Our target was a bacterial methylated-DNA--protein-cysteine methyltransferase, a protein that repairs DNA by transferring a stray methyl group to one of its own cysteines.

Here is its sequence: MTHAVIDSPLGPLTAVTENGFLAGLFMADQRHRPDSSRFGPRDDSALPELRDQLAAYWAGDLTHFTVPLALRGTPFQQQVWAALQRVPYGTTCTYAELAAAIGRPTAVRAVGAANGRNPVCLVVPCHRVVGSGGALTGYAGGLVRKQLLVQHELTHSALLLG

We began with this 81-residue minibinder: DKEELKDFIRILKDRRPDLSEDLKDFLQFLIDILDPEYPPWLYGPDDPYYYFDEDDIEYLEKLFKKDGDYDFKIFKAIKKQ

Predicted starting complex, target first:
Amino acid sequence: MTHAVIDSPLGPLTAVTENGFLAGLFMADQRHRPDSSRFGPRDDSALPELRDQLAAYWAGDLTHFTVPLALRGTPFQQQVWAALQRVPYGTTCTYAELAAAIGRPTAVRAVGAANGRNPVCLVVPCHRVVGSGGALTGYAGGLVRKQLLVQHELTHSALLLG
Amino acid sequence: DKEELKDFIRILKDRRPDLSEDLKDFLQFLIDILDPEYPPWLYGPDDPYYYFDEDDIEYLEKLFKKDGDYDFKIFKAIKKQ
Repeated sequence: MTHAVIDSPLGPLTAVTENGFLAGLFMADQRHRPDSSRFGPRDDSALPELRDQLAAYWAGDLTHFTVPLALRGTPFQQQVWAALQRVPYGTTCTYAELAAAIGRPTAVRAVGAANGRNPVCLVVPCHRVVGSGGALTGYAGGLVRKQLLVQHELTHSALLLG
Repeated sequence: DKEELKDFIRILKDRRPDLSEDLKDFLQFLIDILDPEYPPWLYGPDDPYYYFDEDDIEYLEKLFKKDGDYDFKIFKAIKKQ
């Protein structure tokens, strides 16, 4: 494993690679962030495709990430994270809707727990999941960052349609 | 240790068949992430938020506190790591 640090409007992002695949993307001081000793040596030349896509995302020019992912987790976590990737740019869904989408409509709390343990922020869009009525009820990176991400996508999706 | 915590959560789940499906699914989620075959590689076992955040622990303490039979010292050990 190696990692790279990428500047962003949310502060520095740590991208963790596994055999050329994106295995982690973490914000500074987020909840559920692994200890840095697990990221391997730093190599900022890694993941040039991710760097290009993040730049386009912040510019409002990218609505869908295509970097290859290496997501590690239980089968249930894998289901939740796969469903998250289908939530469209500039939209949100509720935790209950996500639970229903994976065929587990009674597993809302477990879905929330899996959402909060998403290892690859932005690319697996856990910021697009909200509480009933649109409440920003939790985010591993903090509610300020979640609000910024939701507003960023909403603003730029409106510009694309207009 | 993770095996003791996993066994403790299993005992909580098995002793309460009356729990809602939502809560049973949540307890099973917690058991599964402690399984050595499927640990998140990037989350070390010593990270206090690796398995549970403080809200999860407080919720479980409230849920089982009125049953009166459980010792939650093991969650205290998790928070310190």

The site on the target included a helical stretch where the small A110, A113 and A114 lay between R109 and R117, with F76 and Q77 nearby. Loops contributed R31, H32, R72, T74, R104 and T106, while M1, V16, F26 and P34 offered a nonpolar patch.

Nothing here was tested experimentally; the structures and outcomes are all model predictions. Every edit was made to the binder, and each variant was built on the running best and compared with it.

## Variant 1: F26D and Y38N

The binder's F26 rested against the target's R109 and A113, and its Y38 against T74 and P75. Scored against the target, F26D with Y38N showed a large loss in predicted affinity.

The variant could not be placed reliably, so we had no new contacts to inspect. Trading two aromatic rings for short polar groups probably cost packing. The starting design stayed.

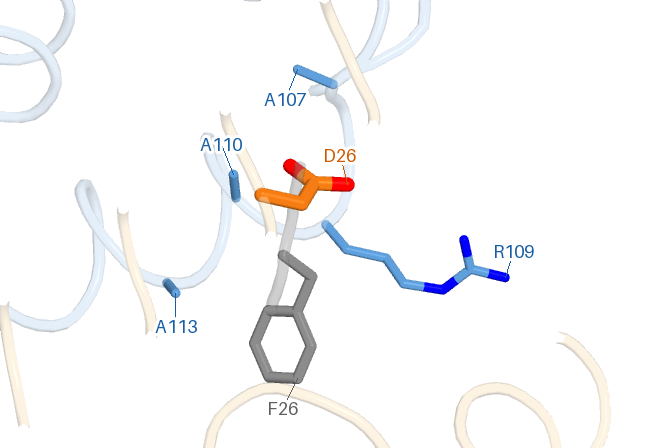
F26D near target A107, R109, A110 and A113, with the old side chain gray, the new one orange and target residues blue. These views use one predicted model apiece and draw its polar contacts as dashes; some don't hold up in repeat predictions, and the text doesn't count them.

## Variant 2: W41P and D56E

In the binder's long loop, W41 leaned on target R72 and hydrogen-bonded through its backbone to R38. In helix 3, D56 formed a salt bridge with target R117. W41P with D56E likely made a tighter binder, according to the model.

P41 still touched R72, without the hydrogen bond, and E56 kept the bridge. Proline may have stiffened the loop, or glutamate may have reached the arginine more comfortably. Both edits were carried forward.

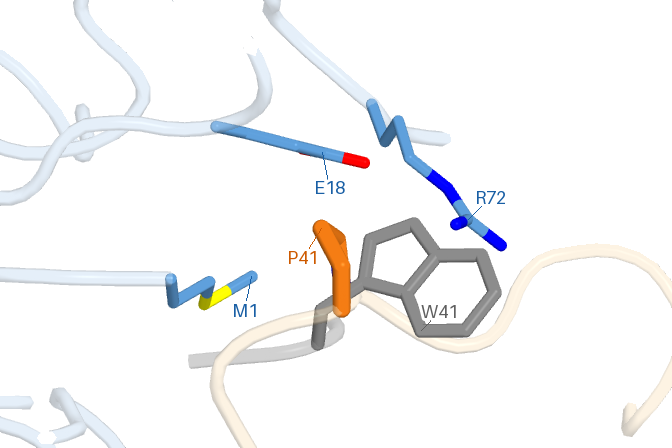
W41P beside target M1, E18 and R72.

## Variant 3: L30F and L42P

Binder L30, in helix 2, had no lasting contact, while L42 in the loop sat among target M1, V16, F26 and P34. L30F with L42P left predicted binding about unchanged.

F30 reached target R117, but P42 retained only M1, and other binder residues lost contacts with target A110, A113 and H32. A gain and a loss may have cancelled. Neither edit was kept from this variant.

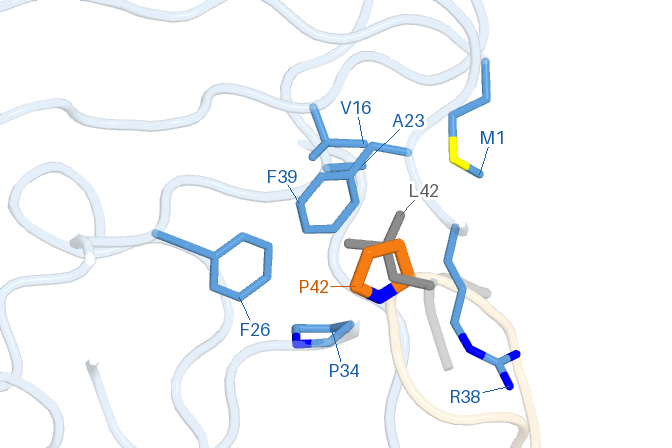
L42P among target residues including M1, V16, F26 and P34.

## Variant 4: D25L, Y49F and D55W

Binder D25, in helix 2, paired with target R104, hydrogen-bonded to T106 and touched A107. The loop's Y49 hydrogen-bonded to target Q77 and lay against R117; binder D55 had no steady partner. The predicted effect of D25L, Y49F and D55W on binding was a large reduction.

No dependable pose emerged. Leucine cannot make aspartate's polar bonds and phenylalanine lacks tyrosine's hydroxyl, so either was a plausible cause, as was tryptophan's bulk.

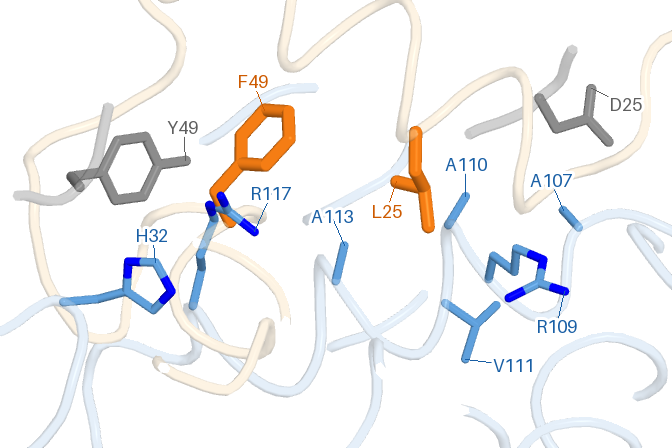
D25L and Y49F laid onto the earlier design's pose, near target H32, A107, R109 and R117.

## Variant 5: D22E and P40N

Binder D22, in helix 2, hydrogen-bonded to the backbone of target V108 and R109, and also met R109 through packing and a salt bridge. The loop's P40 made no regular contact. In the model, D22E with P40N appeared to boost binding.

E22 kept only the packing and backbone bond with R109, while N40 gained a hydrogen bond to the backbone of target R72. That new link may have helped, though we could not separate the edits. Both joined the running best.

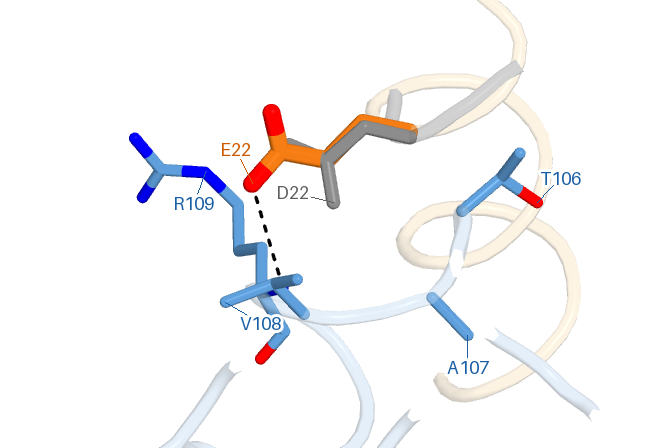
D22E beside target T106, A107, V108 and R109.

## Variant 6: I33D and K79V

Binder I33, in helix 2, lay against target R117, while K79 in helix 4 had no steady contact. I33D with K79V gave a loss in computed affinity.

Yet D33 gained a salt bridge to R117 and a hydrogen bond to target Q77, and binder L42 shifted from target V16 to R38 and F39. Why might added bonds not help? A carboxylate must shed water to enter an interface, and its new partners may not have repaid that cost.

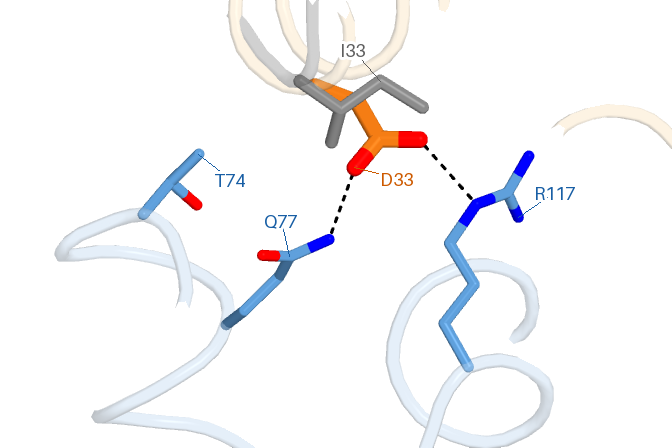
I33D beside target T74, Q77 and R117.

## Variant 7: F29W and Y51F

Binder F29, in helix 2, nestled among target F76, Q77, A110, A113, A114 and R117. The loop's Y51 hydrogen-bonded to R117 through its backbone. F29W with Y51F greatly weakened predicted binding.

F51 kept that bond, but W29 lost Q77, A110 and A114, and binder E22, I33 and L42 also lost contacts. The larger ring probably fitted poorly over the alanines.

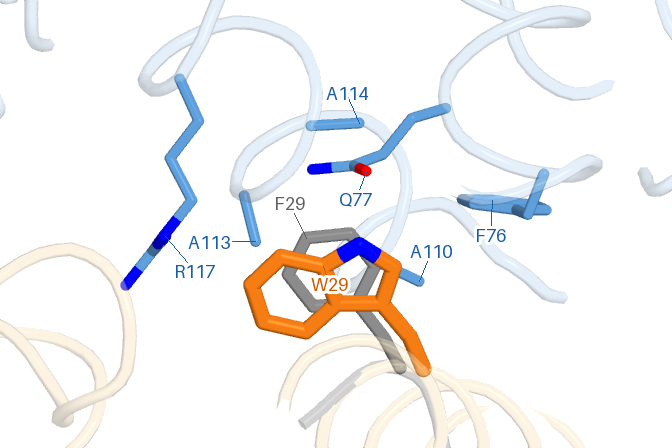
F29W among target F76, Q77, A110, A113, A114 and R117.

## Variant 8: L23F, F29Y and I33K

Along binder helix 2, L23 grazed target R109, F29 covered the alanine patch, and I33 touched target R117. L23F, F29Y and I33K were predicted to make a much looser binder.

F23 found no stable partner, and Y29 gained a hydrogen bond to target Q77 but lost R117. K33 put a positive charge close to that same arginine, so repulsion likely contributed.

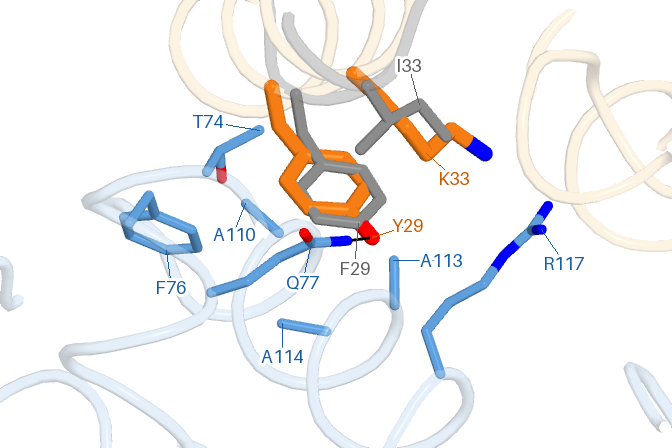
F29Y and I33K near target F76, Q77, A113 and R117.

## Variant 9: F29Y and I33D

Here again, binder F29 and I33 both started in contact with target R117. The pairing of F29Y with I33D brought a large reduction in modelled binding.

Both new side chains hydrogen-bonded to target Q77, and D33 bridged to R117. However, that arginine lost its packing with binder position 29 and its bond to the Y51 backbone. Polar bonds seemed a poor substitute for the original fit.

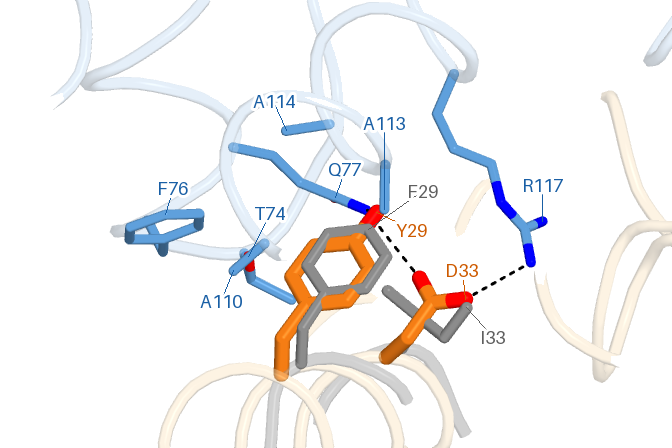
F29Y and I33D near target F76, Q77, A113 and R117.

## Variant 10: F29Y and I33A

F29Y with I33A replaced the same two nonpolar neighbours of target R117. In the prediction, the pair appeared to compromise binding.

Y29 again bonded to target Q77 and lost R117, while A33 only brushed target T74. The drop was milder than in variant 9, which differed only at position 33. That suggested a small neutral group was less costly there than a charged one.

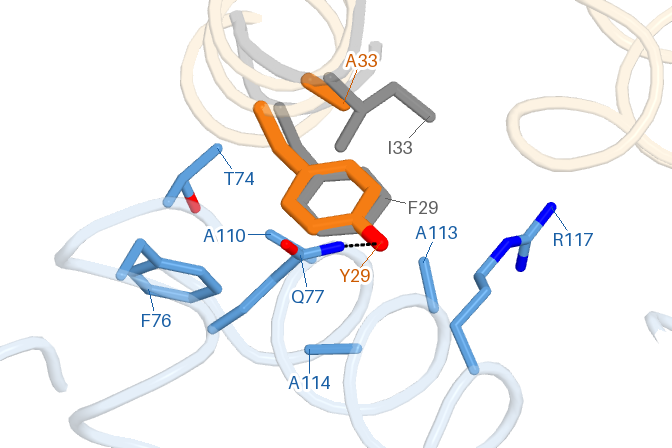
F29Y and I33A near target T74, F76, Q77 and R117.

## Variant 11: E21T, E22M and E56K

Binder E21 touched target T106, E22 held target R109, and E56 paired with target R117. E21T, E22M and E56K together showed a large loss in predicted affinity.

The model found no convincing placement. Removing three negative charges and adding a positive one probably suited this arginine-rich surface badly.

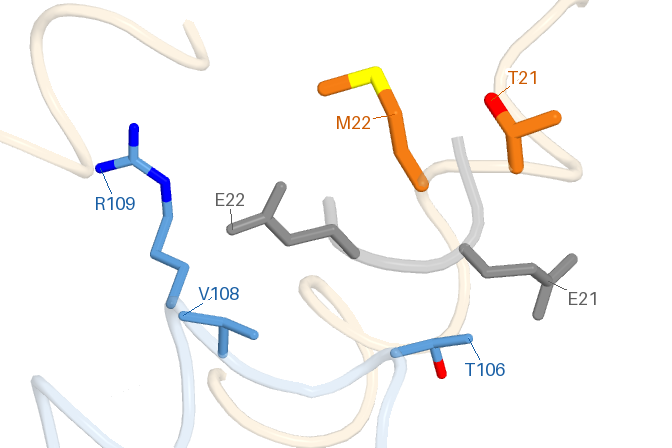
E22M and E21T laid onto the earlier design's pose, beside target T106, V108 and R109.

## Variant 12: Y38A and D53G

In the binder's loop, Y38 covered target T74 and P75, while D53 formed a salt bridge with target R31 and touched H32. Y38A with D53G likely made a looser binder, by the model's estimate.

A38 had no lasting contact, and G53 scarcely reached R31. Losing either the ring's packing or the charge pair could explain the result.

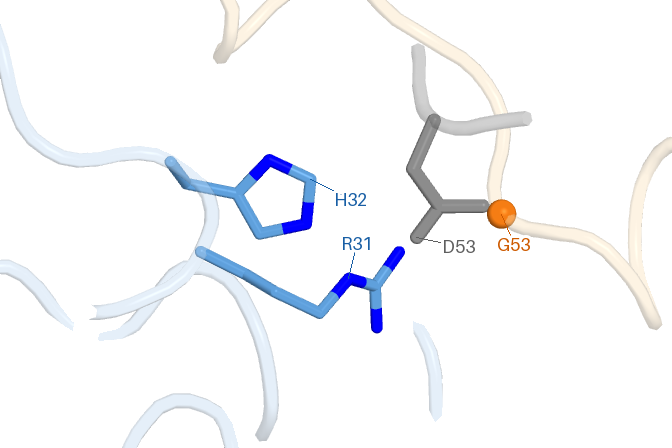
D53G beside target R31 and H32.

## Variant 13: L42V and Y49M

Binder L42 occupied the patch of target M1, V16, F26 and P34, while Y49 now only skimmed target H32. L42V with Y49M sharply weakened computed binding.

V42 lost M1 and V16, and M49 had no steady partner. Binder N40, Y43 and D55 also lost polar bonds to the target, suggesting that the whole loop had become less well seated.

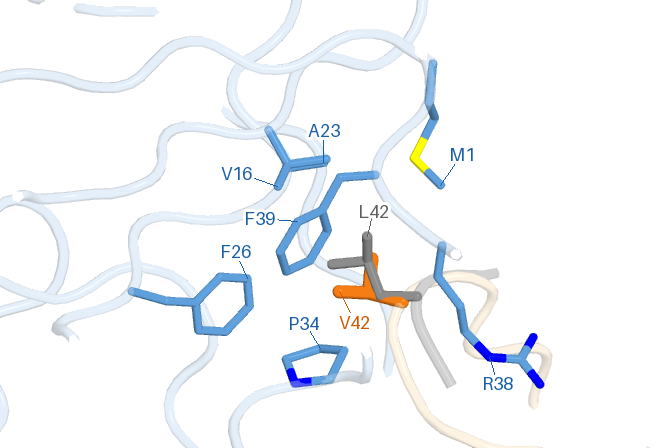
L42V among target residues including M1, V16, F26 and P34.

## Variant 14: G44N, D55Q and E56R

Binder G44, in the loop, lightly touched target R38, while D55 and E56 in helix 3 bridged to target R31 and R117, respectively. The expected effect of G44N, D55Q and E56R on binding was a steep reduction.

The pose was too uncertain to read. As in variant 11, acids facing arginines had been neutralized or reversed, a likely source of trouble.

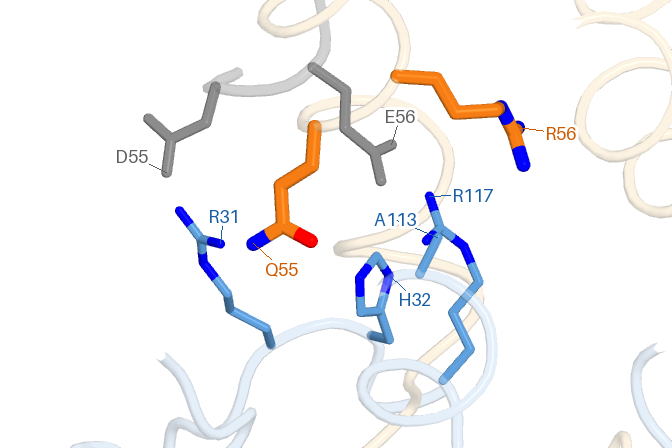
D55Q and E56R laid onto the earlier design's pose, near target R31, H32, A113 and R117.

## Variant 15: D1G, L30F and G44A

Binder D1 had no regular contact, while L30 and G44 just reached target R117 and R38, respectively. D1G, L30F and G44A appeared to boost predicted binding.

F30 settled against R117, while G1 and A44 added no contacts. Binder F26, F29 and I33 lost target A113, A110 and R117, respectively. The new ring may have helped, perhaps offset by L42P in variant 3, but it was never tested alone. All three edits were carried forward.

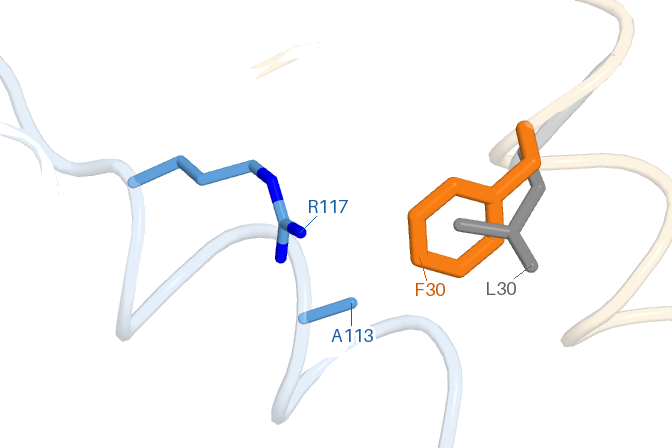
L30F beside target A113 and R117.

## Variant 16: I33D and K76V

In the new running best, binder I33 rested on target T74, and K76 in helix 4 had no lasting contact. I33D with K76V produced a large loss in modelled affinity.

D33 only grazed target T74 and Q77, and V76 stayed unengaged. Nonpolar packing had apparently been traded for a poorly compensated charge, though valine might also have disturbed its helix.

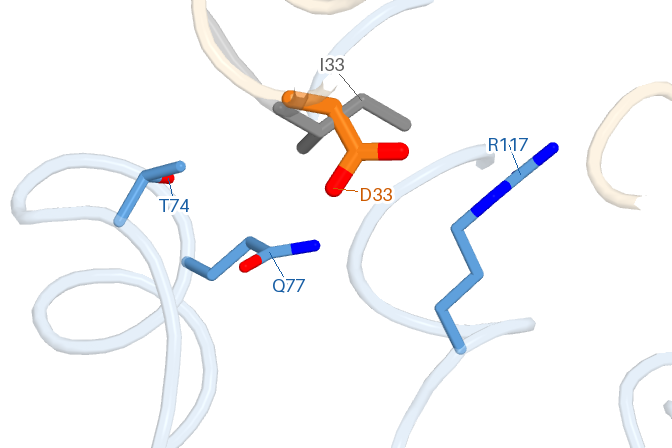
I33D with target T74, Q77 and R117.

## Variant 17: I33D and A77K

Binder I33 again began against target T74, and A77 in helix 4 had no steady partner. I33D with A77K was predicted to make a far looser binder.

K77 gained no contact. D33 bonded to target Q77 and R117, but binder F30 lost R117, and D32 and P41 also lost contacts. The aspartate may have drawn the arginine away from the ring.

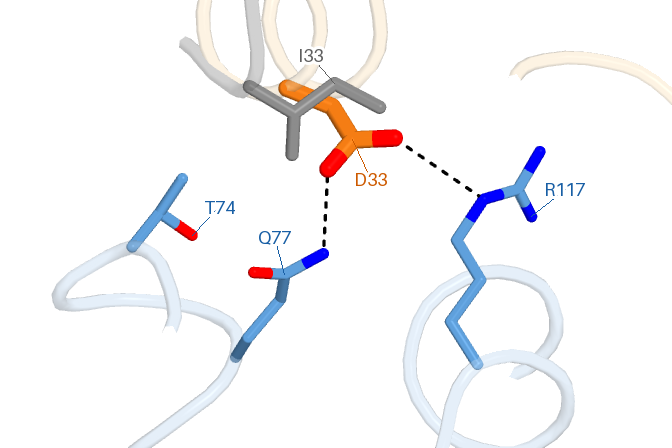
I33D near target T74, Q77 and R117.

## Variant 18: E21V, L42Y and E56F

Binder E21 touched target T106, L42 lay on target M1, F26 and P34, and E56 paired with target R117. The computed effect of E21V, L42Y and E56F on binding was a severe reduction.

No trustworthy pose resulted. Tyrosine may have crowded the nonpolar patch, while losing two acids may have reduced the attraction to the arginines.

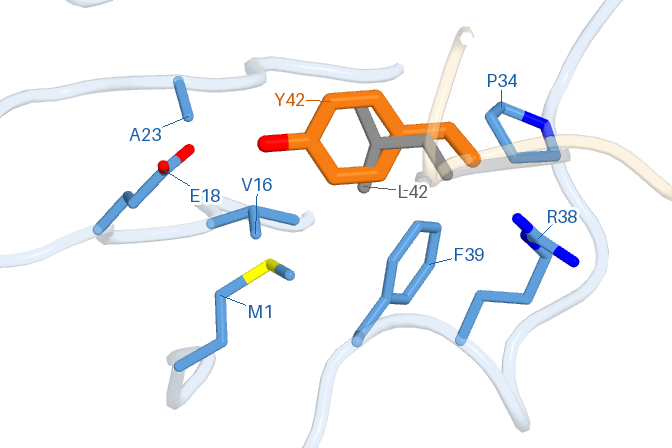
L42Y among target residues including M1, V16, P34 and R38.

## What the predictions favored

The overall best was variant 15, carrying D1G, D22E, L30F, P40N, W41P, G44A and D56E. It was predicted to bind far better than the starting design, with a confidently modelled interface.

Here is its sequence: GKEELKDFIRILKDRRPDLSEELKDFLQFFIDILDPEYPNPLYAPDDPYYYFDEDEIEYLEKLFKKDGDYDFKIFKAIKKQ

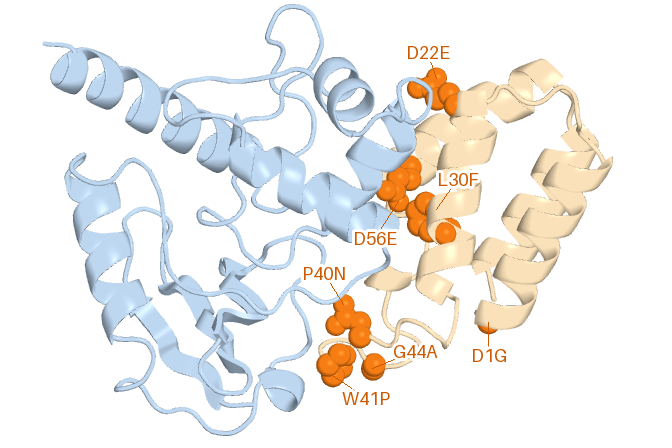
The final complex, with the target pale blue, the binder pale orange and side chains that differ from the start as orange spheres.

So what did this target want? Edits always came in groups, so these lessons are inferences. In binder helix 2, the predictions favored a nonpolar face: F29 over the target's alanines, F26 against target R109, F30 against target R117, and I33 by target T74. In the binder's loop, they favored Y38 on target T74 and P75, proline at 41, and leucine at 42 for the nonpolar patch, with Y43 and Y49 adding packing and hydrogen bonds.

Around that core, they favored acids facing the target's arginines: E22 at R109, D25 at R104, D53 and D55 at R31, and E56 at R117.

They disfavored variants that removed or reversed those charges, enlarged binder F29 or gave it a hydroxyl, stripped the rings from 26 or 38, or put valine or tyrosine at 42. They also disfavored every variant with a charge at binder position 33, even when that charge made a new salt bridge.